Engineer: A lone tryptophan sits among the largely polar side chains of this helical site. The target is a secreted protein from Enterobacteriaceae, possibly one domain of it, and the binder is an antibody Fv.

Target sequence: MTLRDPVLLTPLLMMFAFSVHGEPPLPQDVQHFLSNAEMCQHLAGEWDSSLPEEDKKDIEKGINTWCPPAKKALPGLREKYKQNKEIIKKLSEYDF

Starting design: VH: QVQLVQSGAEVKKPGASVKVSCKAFGYTFTSHGIHWVRQAPGQGLEWVGWINPNSGRTNYAQKFQGRVTMTRDTSISTAYMELSRLRSDDTAVYYCARLPDPYNWLGDNYYWGQGTMVTVSS VL: DIQMTQSPSSVSASVGDRVTIACRASQSVYSFLNWYQQRPGKAPQLLIYAAVYLQSGVPSRFSGSGSGTDFTLTINSLQPEDFATYYCQQYDKNPYTFGGGTKLEIK

Folding the sequences together gives this model.
């Protein structure tokens, strides 16, 4: 495990500097919720009565894929992370 | 088990056409879209288009409009991609794939064919 | 068309390292983003869909994060079999464009 190239140490330090400068990643359960919720809202916003029937059916299928898991998860996430101001703020952006 | 099996390698001259087949095994062929993706030697992945096997509806990348035709035969669970007026820069491996799209079920599974090398040389 | 920009174009790292690969979309694709692994001479394989969901059978050392325009694939504790090229792909709008790829070389 010898470090043979000083240049490689420099890139590794830059990777750790990223951790120092950035916010820590959100917990995985919160990330899954945010993905579902964002996709749910986007698909609901794309639905339009003037679209071809095939497009409306596809959008409705997507809504049925992404919206229910978000709706189901939100109350539990609010309770689990109630002491985390950053997470609670992100969750409050959604009203299912 | 789910599998996408493609036709064999093709060698073509400029100006010719090629038709690549993709046979689906182990699932209901009409339940998922089939995407076509190509990769020139030493290059990245490029999306060519997509077909809904149930309706036959297609979407093509603008770069291929007028040269590509995607079809399917549901009786043999097979999708086809035909590319016409071939040029040397169409030399690539062509993949069919069952890929994520905005409307798929959460937790679904996805698969790639083995690829079909198409070589266009004068 | 939505342009997908990956960085870096290549990276060399050691077994056990943590590697991060970035993907940027030219406009919001929300969370409609896939990550693929392609080993030399093989078809690509899906790693991550919907930006953050691990595909079945993919080792837990892989993870995805981000939404909108900025996305990250992370490999914790790099293994020899992770030598491959990695691609992002947006699937919000036709054409479903790929990033240019990131080649990961194991030292």
């Amino acid at each position: 495990m010898t470090l043979r190239d000083p240049v490689l140490l420099t890139p590794l330090l830059m990777m750790f500097a990223f951790s120092v400068h950035g916010e820590p990643p959100l917990p995985q359960d919160v990330q899954h919720f945010l993905s579902n919720a964002e996709m749910c809202q986007h698909l609901a916003g794309e639905w339009d009565s003037s679209l071809p029937e095939e497009d409306k059916k596809d959008i409705e299928k997507g809504i049925n894929t992404w919206c229910p898991p978000a709706k189901k998860a939100l109350p539990g996430l609010r309770e689990k992370y109630k002491q985390n101001k950053e997470i609670i703020k992100k969750l409050s952006e959604y009203d299912f | 088990q789910v599998q996408l099996v493609q036709s064999g390698a093709e060698v073509k001259k400029p100006g010719a056409s090629v038709k690549v087949s993709c046979k689906a095994f182990g699932y209901t062929f009409t339940s998922h879209g089939i995407h076509w993706v190509r990769q020139a030697p030493g290059q990245g992945l490029e999306w060519v288009g997509w077909i809904n096997p149930n309706s036959g509806r297609t979407n093509y990348a603008q770069k291929f409009q007028g040269r590509v035709t995607m079809t399917r035969d549901t009786s043999i669970s097979t999708a086809y991609m035909e590319l016409s007026r071939l040029r040397s820069d169409d030399t690539a491996v062509y993949y069919c794939a069952r890929l994520p799209d905005p409307y798929n079920w959460l937790g679904d599974n996805y698969y790639w064919g083995q690829g079909t090398m198409v070589t266009v040389s004068s | 068309d939505i342009q997908m920009t990956q960085s870096p174009s290549s990276v060399s790292a050691s077994v056990g390292d943590r590697v991060t690969i970035a993907c940027r979309a030219s406009q919001s694709v929300y969370s409609f983003l896939n990550w693929y692994q392609q080993r030399p001479g093989k078809a690509p394989q899906l790693l991550i869909y919907a930006a953050v969901y691990l595909q079945s059978g993919v080792p837990s050392r892989f993870s995805g994060s981000g939404s909108g325009t900025d996305f990250t694939l992370t490999i914790n504790s790099l293994q020899p079999e992770d030598f491959a090229t990695y691609y992002c792909q947006q699937y919000d709008k036709n054409p479903y464009t790929f990033g240019g790829g990131t080649k990961l070389e194991i030292k």

Analyst: That residue is Trp66. Target residues carry no prefix, while H: and L: mark the antibody's heavy and light chains, each numbered sequentially. All structures and binding effects here are computed estimates that only experiments could confirm.

Engineer: What happens with H:Y103I and L:F32W together?

Analyst: The pair is predicted to be severely damaging. At the start, H:Tyr103 in CDR-H3 rests against Asp58 and Ile59, and L:Phe32 in CDR-L1 against Met39, His42 and Leu43. The edited antibody cannot be placed reliably, and neither edit can be blamed alone. The start remains our baseline, the best design so far.

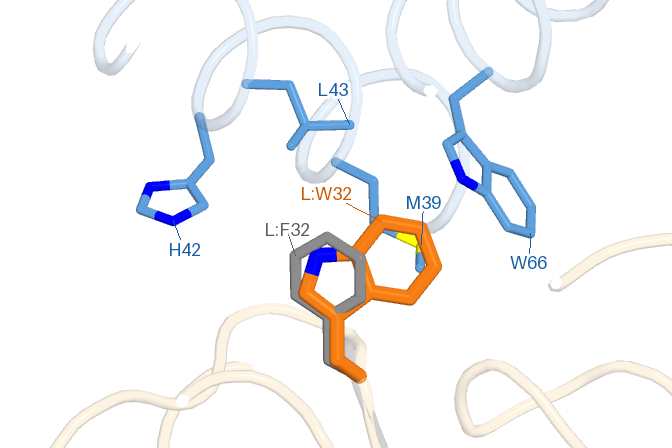
L:F32W is overlaid on the earlier pose near Met39, His42, Leu43 and Trp66, with the old side chain gray, the new one orange and target residues blue. Only one of the repeated predictions is pictured each time, with dashes for its possible hydrogen bonds; a bond that most other predictions lack is treated as absent in the text.

Engineer: And L:S31W, in CDR-L1?

Analyst: A large predicted loss. L:Ser31 fits against Ser35 and Met39 and hydrogen-bonds to Glu38. With tryptophan, no dependable binding arrangement emerges, probably because the ring is too bulky for that space.

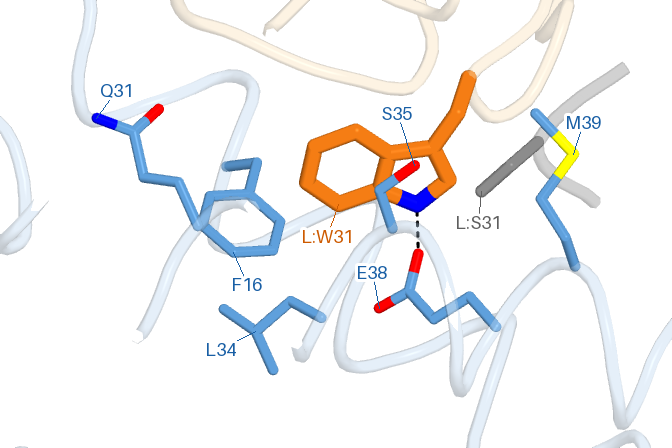
L:S31W is shown with Phe16, Gln31, Leu34, Ser35, Glu38 and Met39.

Engineer: What does H:R57K do in CDR-H2?

Analyst: It is predicted to be tolerated, leaving the baseline unchanged. Arginine forms salt bridges with Glu54, Asp55 and Asp58. Lysine keeps only the bridge to Asp55, but still offers this acidic patch a positive charge.

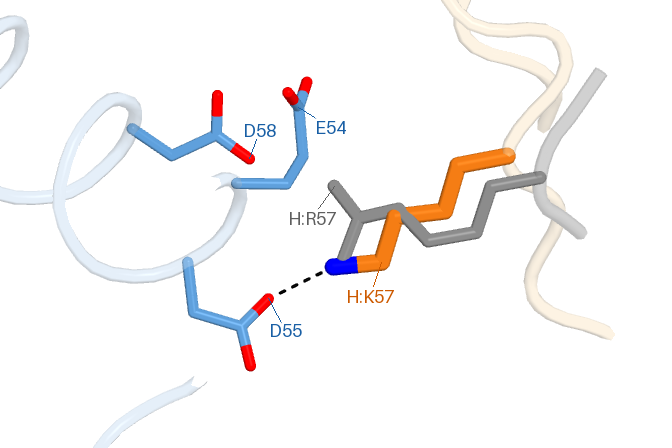
H:R57K is shown with Glu54, Asp55 and Asp58.

Engineer: How about H:P102R, in CDR-H3?

Analyst: That is a predicted gain, and it becomes the baseline. Proline's backbone hydrogen bond to Trp66 survives the edit, and arginine adds a salt bridge to Glu46. Giving that carboxylate a positive partner probably explains the benefit.

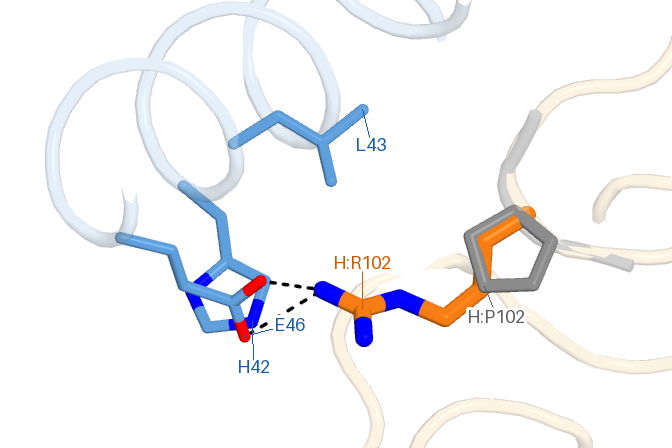
H:P102R appears beside His42, Leu43 and Glu46.

Engineer: What about L:Y53F, in CDR-L2?

Analyst: The prediction is neutral, so tyrosine stays. L:Tyr53 leans on His32 and hydrogen-bonds to Asn36, while phenylalanine, lacking the hydroxyl, lies against both. Elsewhere, H:Arg57 loses its bridge to Glu54 and H:Leu106 its contact with Trp66.

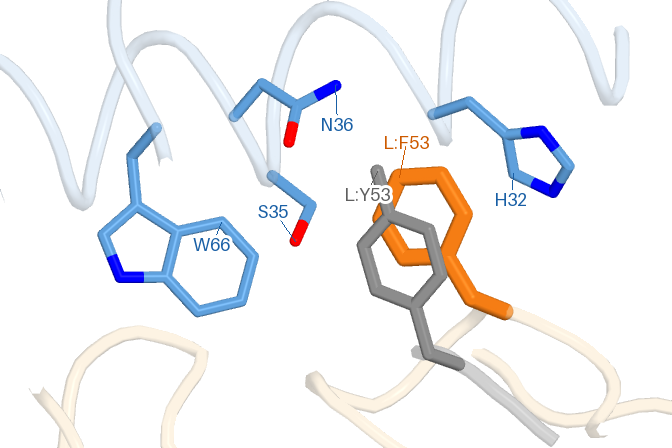
L:Y53F is shown with His32, Ser35, Asn36 and Trp66.

Engineer: And H:Y103L with L:D92N?

Analyst: This design is predicted to be damaging. In the baseline, H:Tyr103 spans Asp58, Ile59, Lys61 and Gly62, whereas leucine reaches only Asp58. In CDR-L3, L:Asn92 keeps aspartate's hydrogen bond to His42 and removes a negative charge near Glu46. The antibody also shifts, and H:Arg102 loses its backbone bond to Trp66. Losing the broad ring may outweigh any relief of repulsion, but the effects are not separated.

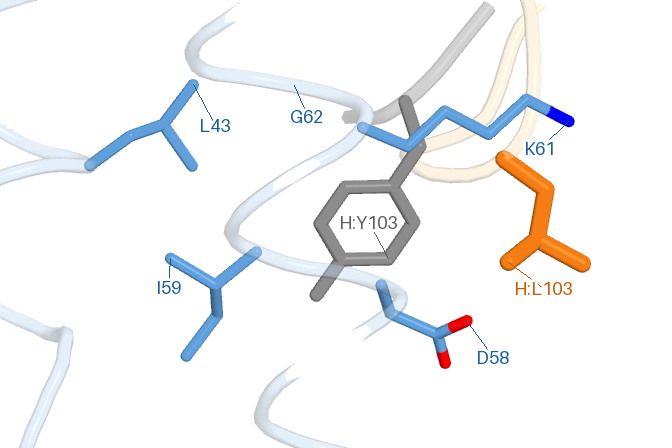
H:Y103L appears among Leu43, Asp58, Ile59, Lys61 and Gly62.

Engineer: What comes of L:Y53A?

Analyst: It is predicted to be tolerated, without displacing the baseline. Alanine only grazes His32 and gives up the bond to Asn36. The antibody resettles, with H:Arg102 bonding to His42 and H:Trp105 replacing H:Leu106 against Trp66, which may compensate.

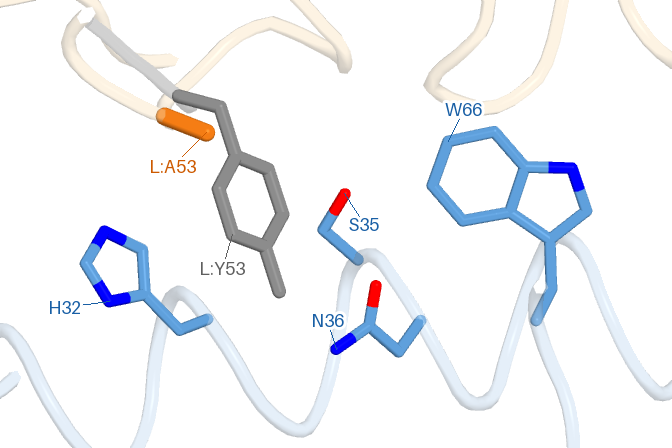
L:Y53A is shown with His32, Ser35, Asn36 and Trp66.

Engineer: How does H:R57F fare?

Analyst: It brings a predicted loss. Phenylalanine gives up arginine's salt bridges and finds no stable contact in the acidic patch. Hydrogen bonds from H:Ser55 to Glu54 and from L:Asp92 to His42 also disappear.

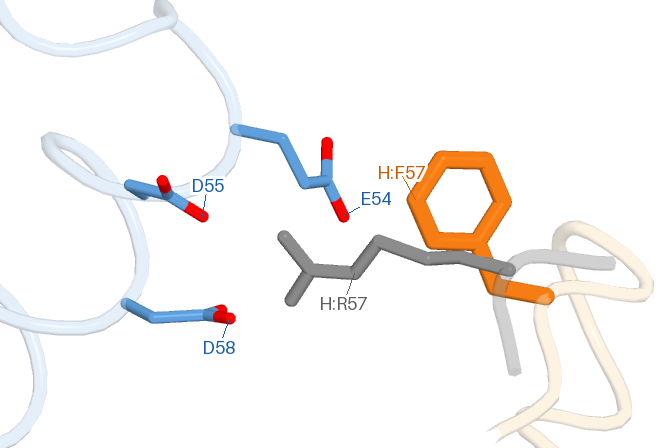
H:R57F appears beside Glu54, Asp55 and Asp58.

Engineer: And H:R57N together with L:S31G?

Analyst: Little change is predicted, and the baseline stands. H:Asn57 merely brushes Glu54, without salt bridges, and L:Gly31 loses the bond to Glu38 and most contact with Ser35 and Met39. However, L:Val52 now meets Ser35, and backbone hydrogen bonds join L:Gly66 to Gln31 and L:Gly68 to Glu38. Those light-chain contacts may offset the losses.

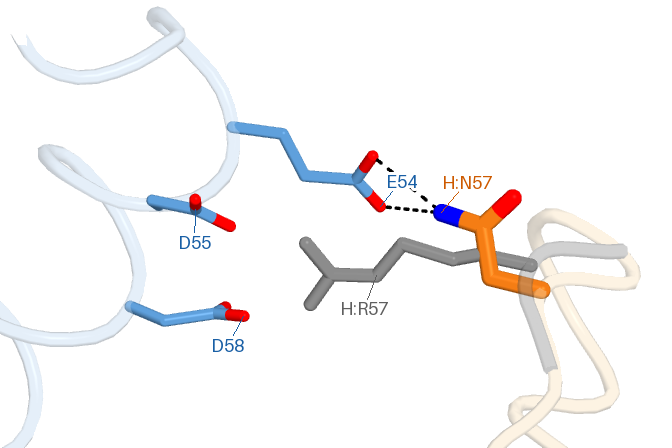
H:R57N is shown with Glu54, Asp55 and Asp58.

Engineer: What about L:F32S?

Analyst: Serine is predicted to be tolerated, though it is not carried forward. The ring's contacts with Met39 and Leu43 dwindle to a faint touch on Met39, while H:Arg102 gains a hydrogen bond to His42. The ring seems dispensable despite its hydrophobic partners.

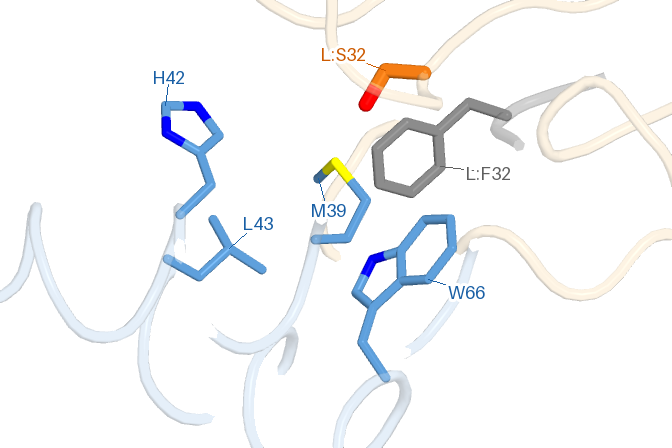
L:F32S appears with Met39, His42, Leu43 and Trp66.

Engineer: And L:Y30N, in the same loop?

Analyst: The predicted loss is large. L:Tyr30 lies against Glu38 and His42, and asparagine keeps both contacts while adding a hydrogen bond to His42. The contacts do not explain this result.

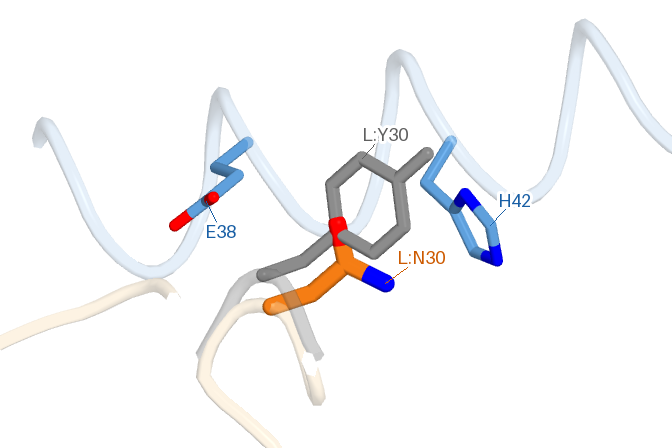
L:Y30N is shown with Glu38 and His42.

Engineer: What does H:N104E do in CDR-H3?

Analyst: It is predicted to be advantageous and joins the baseline. Asparagine skims Thr65 and Trp66, and glutamate also comes just within reach of Lys61, so charge attraction may help. In addition, H:Arg102 bonds to His42 and H:Tyr103 meets Leu43.

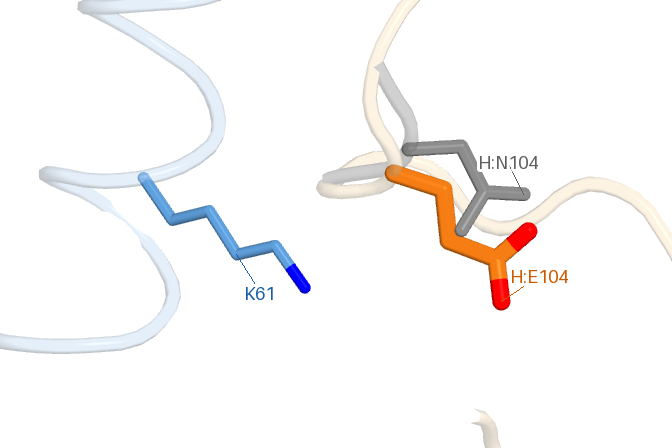
H:N104E appears beside Lys61.

Engineer: How about H:R102Q with H:Y103W?

Analyst: Together they are predicted to be severely damaging. H:Gln102 retains the backbone bond to Trp66 but loses the Glu46 bridge and the His42 bond. H:Trp103 holds Asp58 and Lys61 and gains a backbone bond to Thr65, but leaves Leu43, Ile59 and Gly62. Either edit, or both, could be responsible.

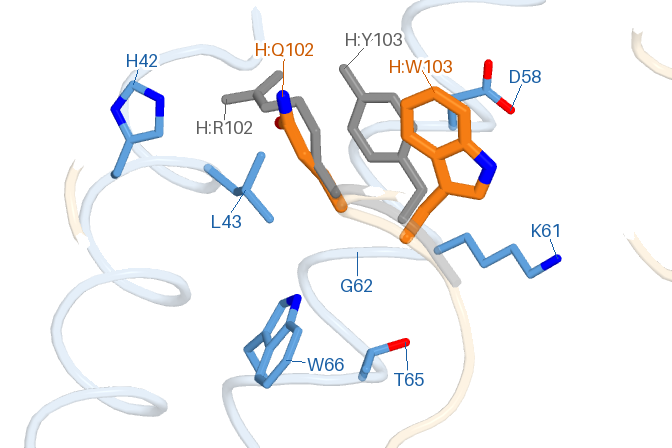
H:Y103W and H:R102Q are shown with His42, Leu43, Asp58, Lys61, Gly62, Thr65 and Trp66.

Engineer: And H:W105L, further along CDR-H3?

Analyst: The prediction is essentially unchanged, so the baseline stays. Both side chains make only glancing contact with Thr65, which suggests the large ring adds little.

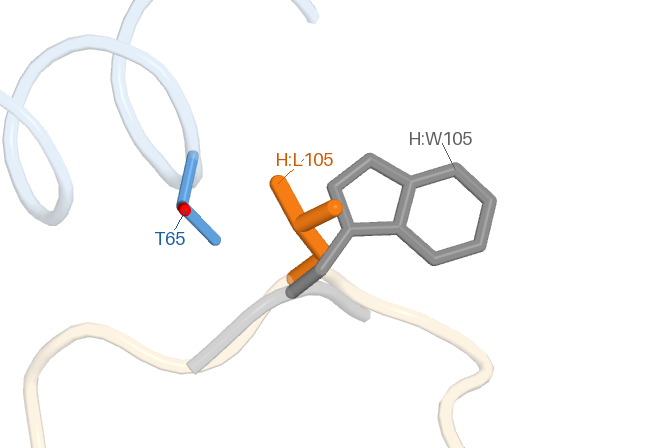
H:W105L appears beside Thr65.

Engineer: What happens when H:W105L is combined with L:Y53F?

Analyst: The combination gives a predicted gain, and both edits enter the baseline. H:Leu105 now nestles against Thr65 and Trp66, and L:Phe53 trades the hydrogen bond to Asn36 for close contact while keeping His32. H:Tyr103 lets go of Leu43. Each edit was neutral alone, L:Y53F on an earlier baseline, so the benefit may depend on their fitting together.

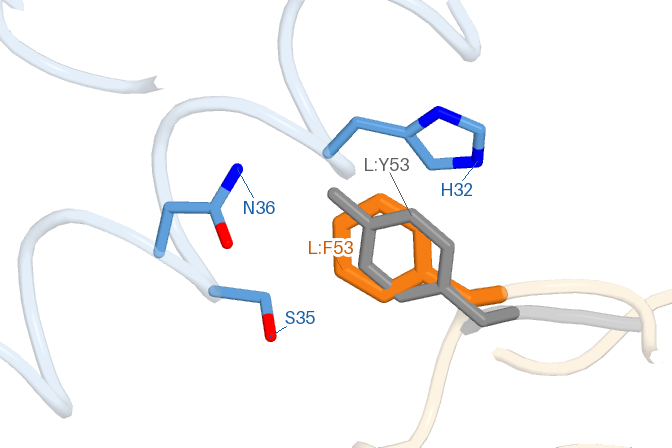
L:Y53F is shown with His32, Ser35 and Asn36.

Engineer: What about L:F53N?

Analyst: That is predicted to be damaging. The ring covers His32 and Asn36, whereas asparagine scarcely reaches His32. Lost contact cannot be the whole explanation, since alanine was tolerated earlier, though with a shift and new contacts elsewhere.

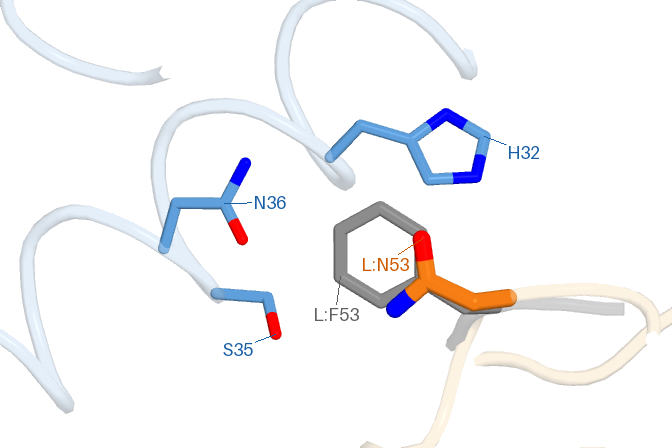
L:F53N appears with His32, Ser35 and Asn36.

Engineer: And H:R57K on this baseline?

Analyst: Again it is predicted to be tolerated, and arginine stays. Arginine here bridges to Glu54 and Asp55, and lysine to Asp55 alone, which appears to suffice.

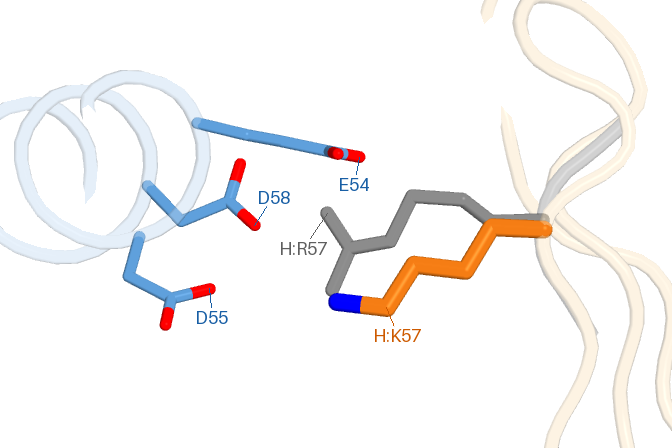
H:R57K is shown beside Glu54, Asp55 and Asp58.

Engineer: Which design comes out best overall?

Analyst: The one carrying H:P102R, H:N104E, H:W105L and L:Y53F. It shows a large predicted gain over the start, with a confidently modelled interface.

Its sequence: VH: QVQLVQSGAEVKKPGASVKVSCKAFGYTFTSHGIHWVRQAPGQGLEWVGWINPNSGRTNYAQKFQGRVTMTRDTSISTAYMELSRLRSDDTAVYYCARLPDRYELLGDNYYWGQGTMVTVSS VL: DIQMTQSPSSVSASVGDRVTIACRASQSVYSFLNWYQQRPGKAPQLLIYAAVFLQSGVPSRFSGSGSGTDFTLTINSLQPEDFATYYCQQYDKNPYTFGGGTKLEIK

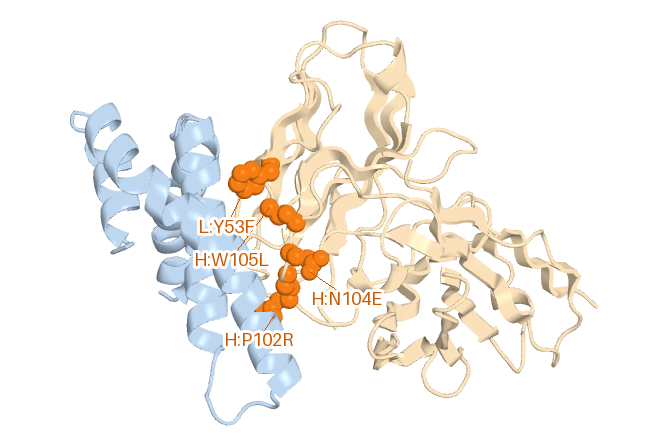
The whole complex shows the target in pale blue and the antibody in pale orange, with side chains that differ from the start as orange spheres.

Engineer: So what does this target want from a binder?

Analyst: The predictions favor a CDR-H3 that matches local charges, with H:Arg102 bridging to Glu46 and H:Glu104, in the best design, bridging to Lys61. Between them, H:Tyr103 lies along the helix from Asp58 to Gly62. Every design replacing it shows a predicted loss, though each carries another edit too. H:Leu105 against Trp66 and L:Phe53 against His32 and Asn36 are favored as a pair.

They also favor keeping L:Tyr30 against Glu38 and His42, a small residue at L:31, and arginine or lysine at H:57 facing Asp55, although asparagine is tolerated there alongside L:Gly31. L:Phe32 can shrink to serine. The predictions argue against tryptophan at L:31, phenylalanine at H:57, and asparagine at L:30 or L:53.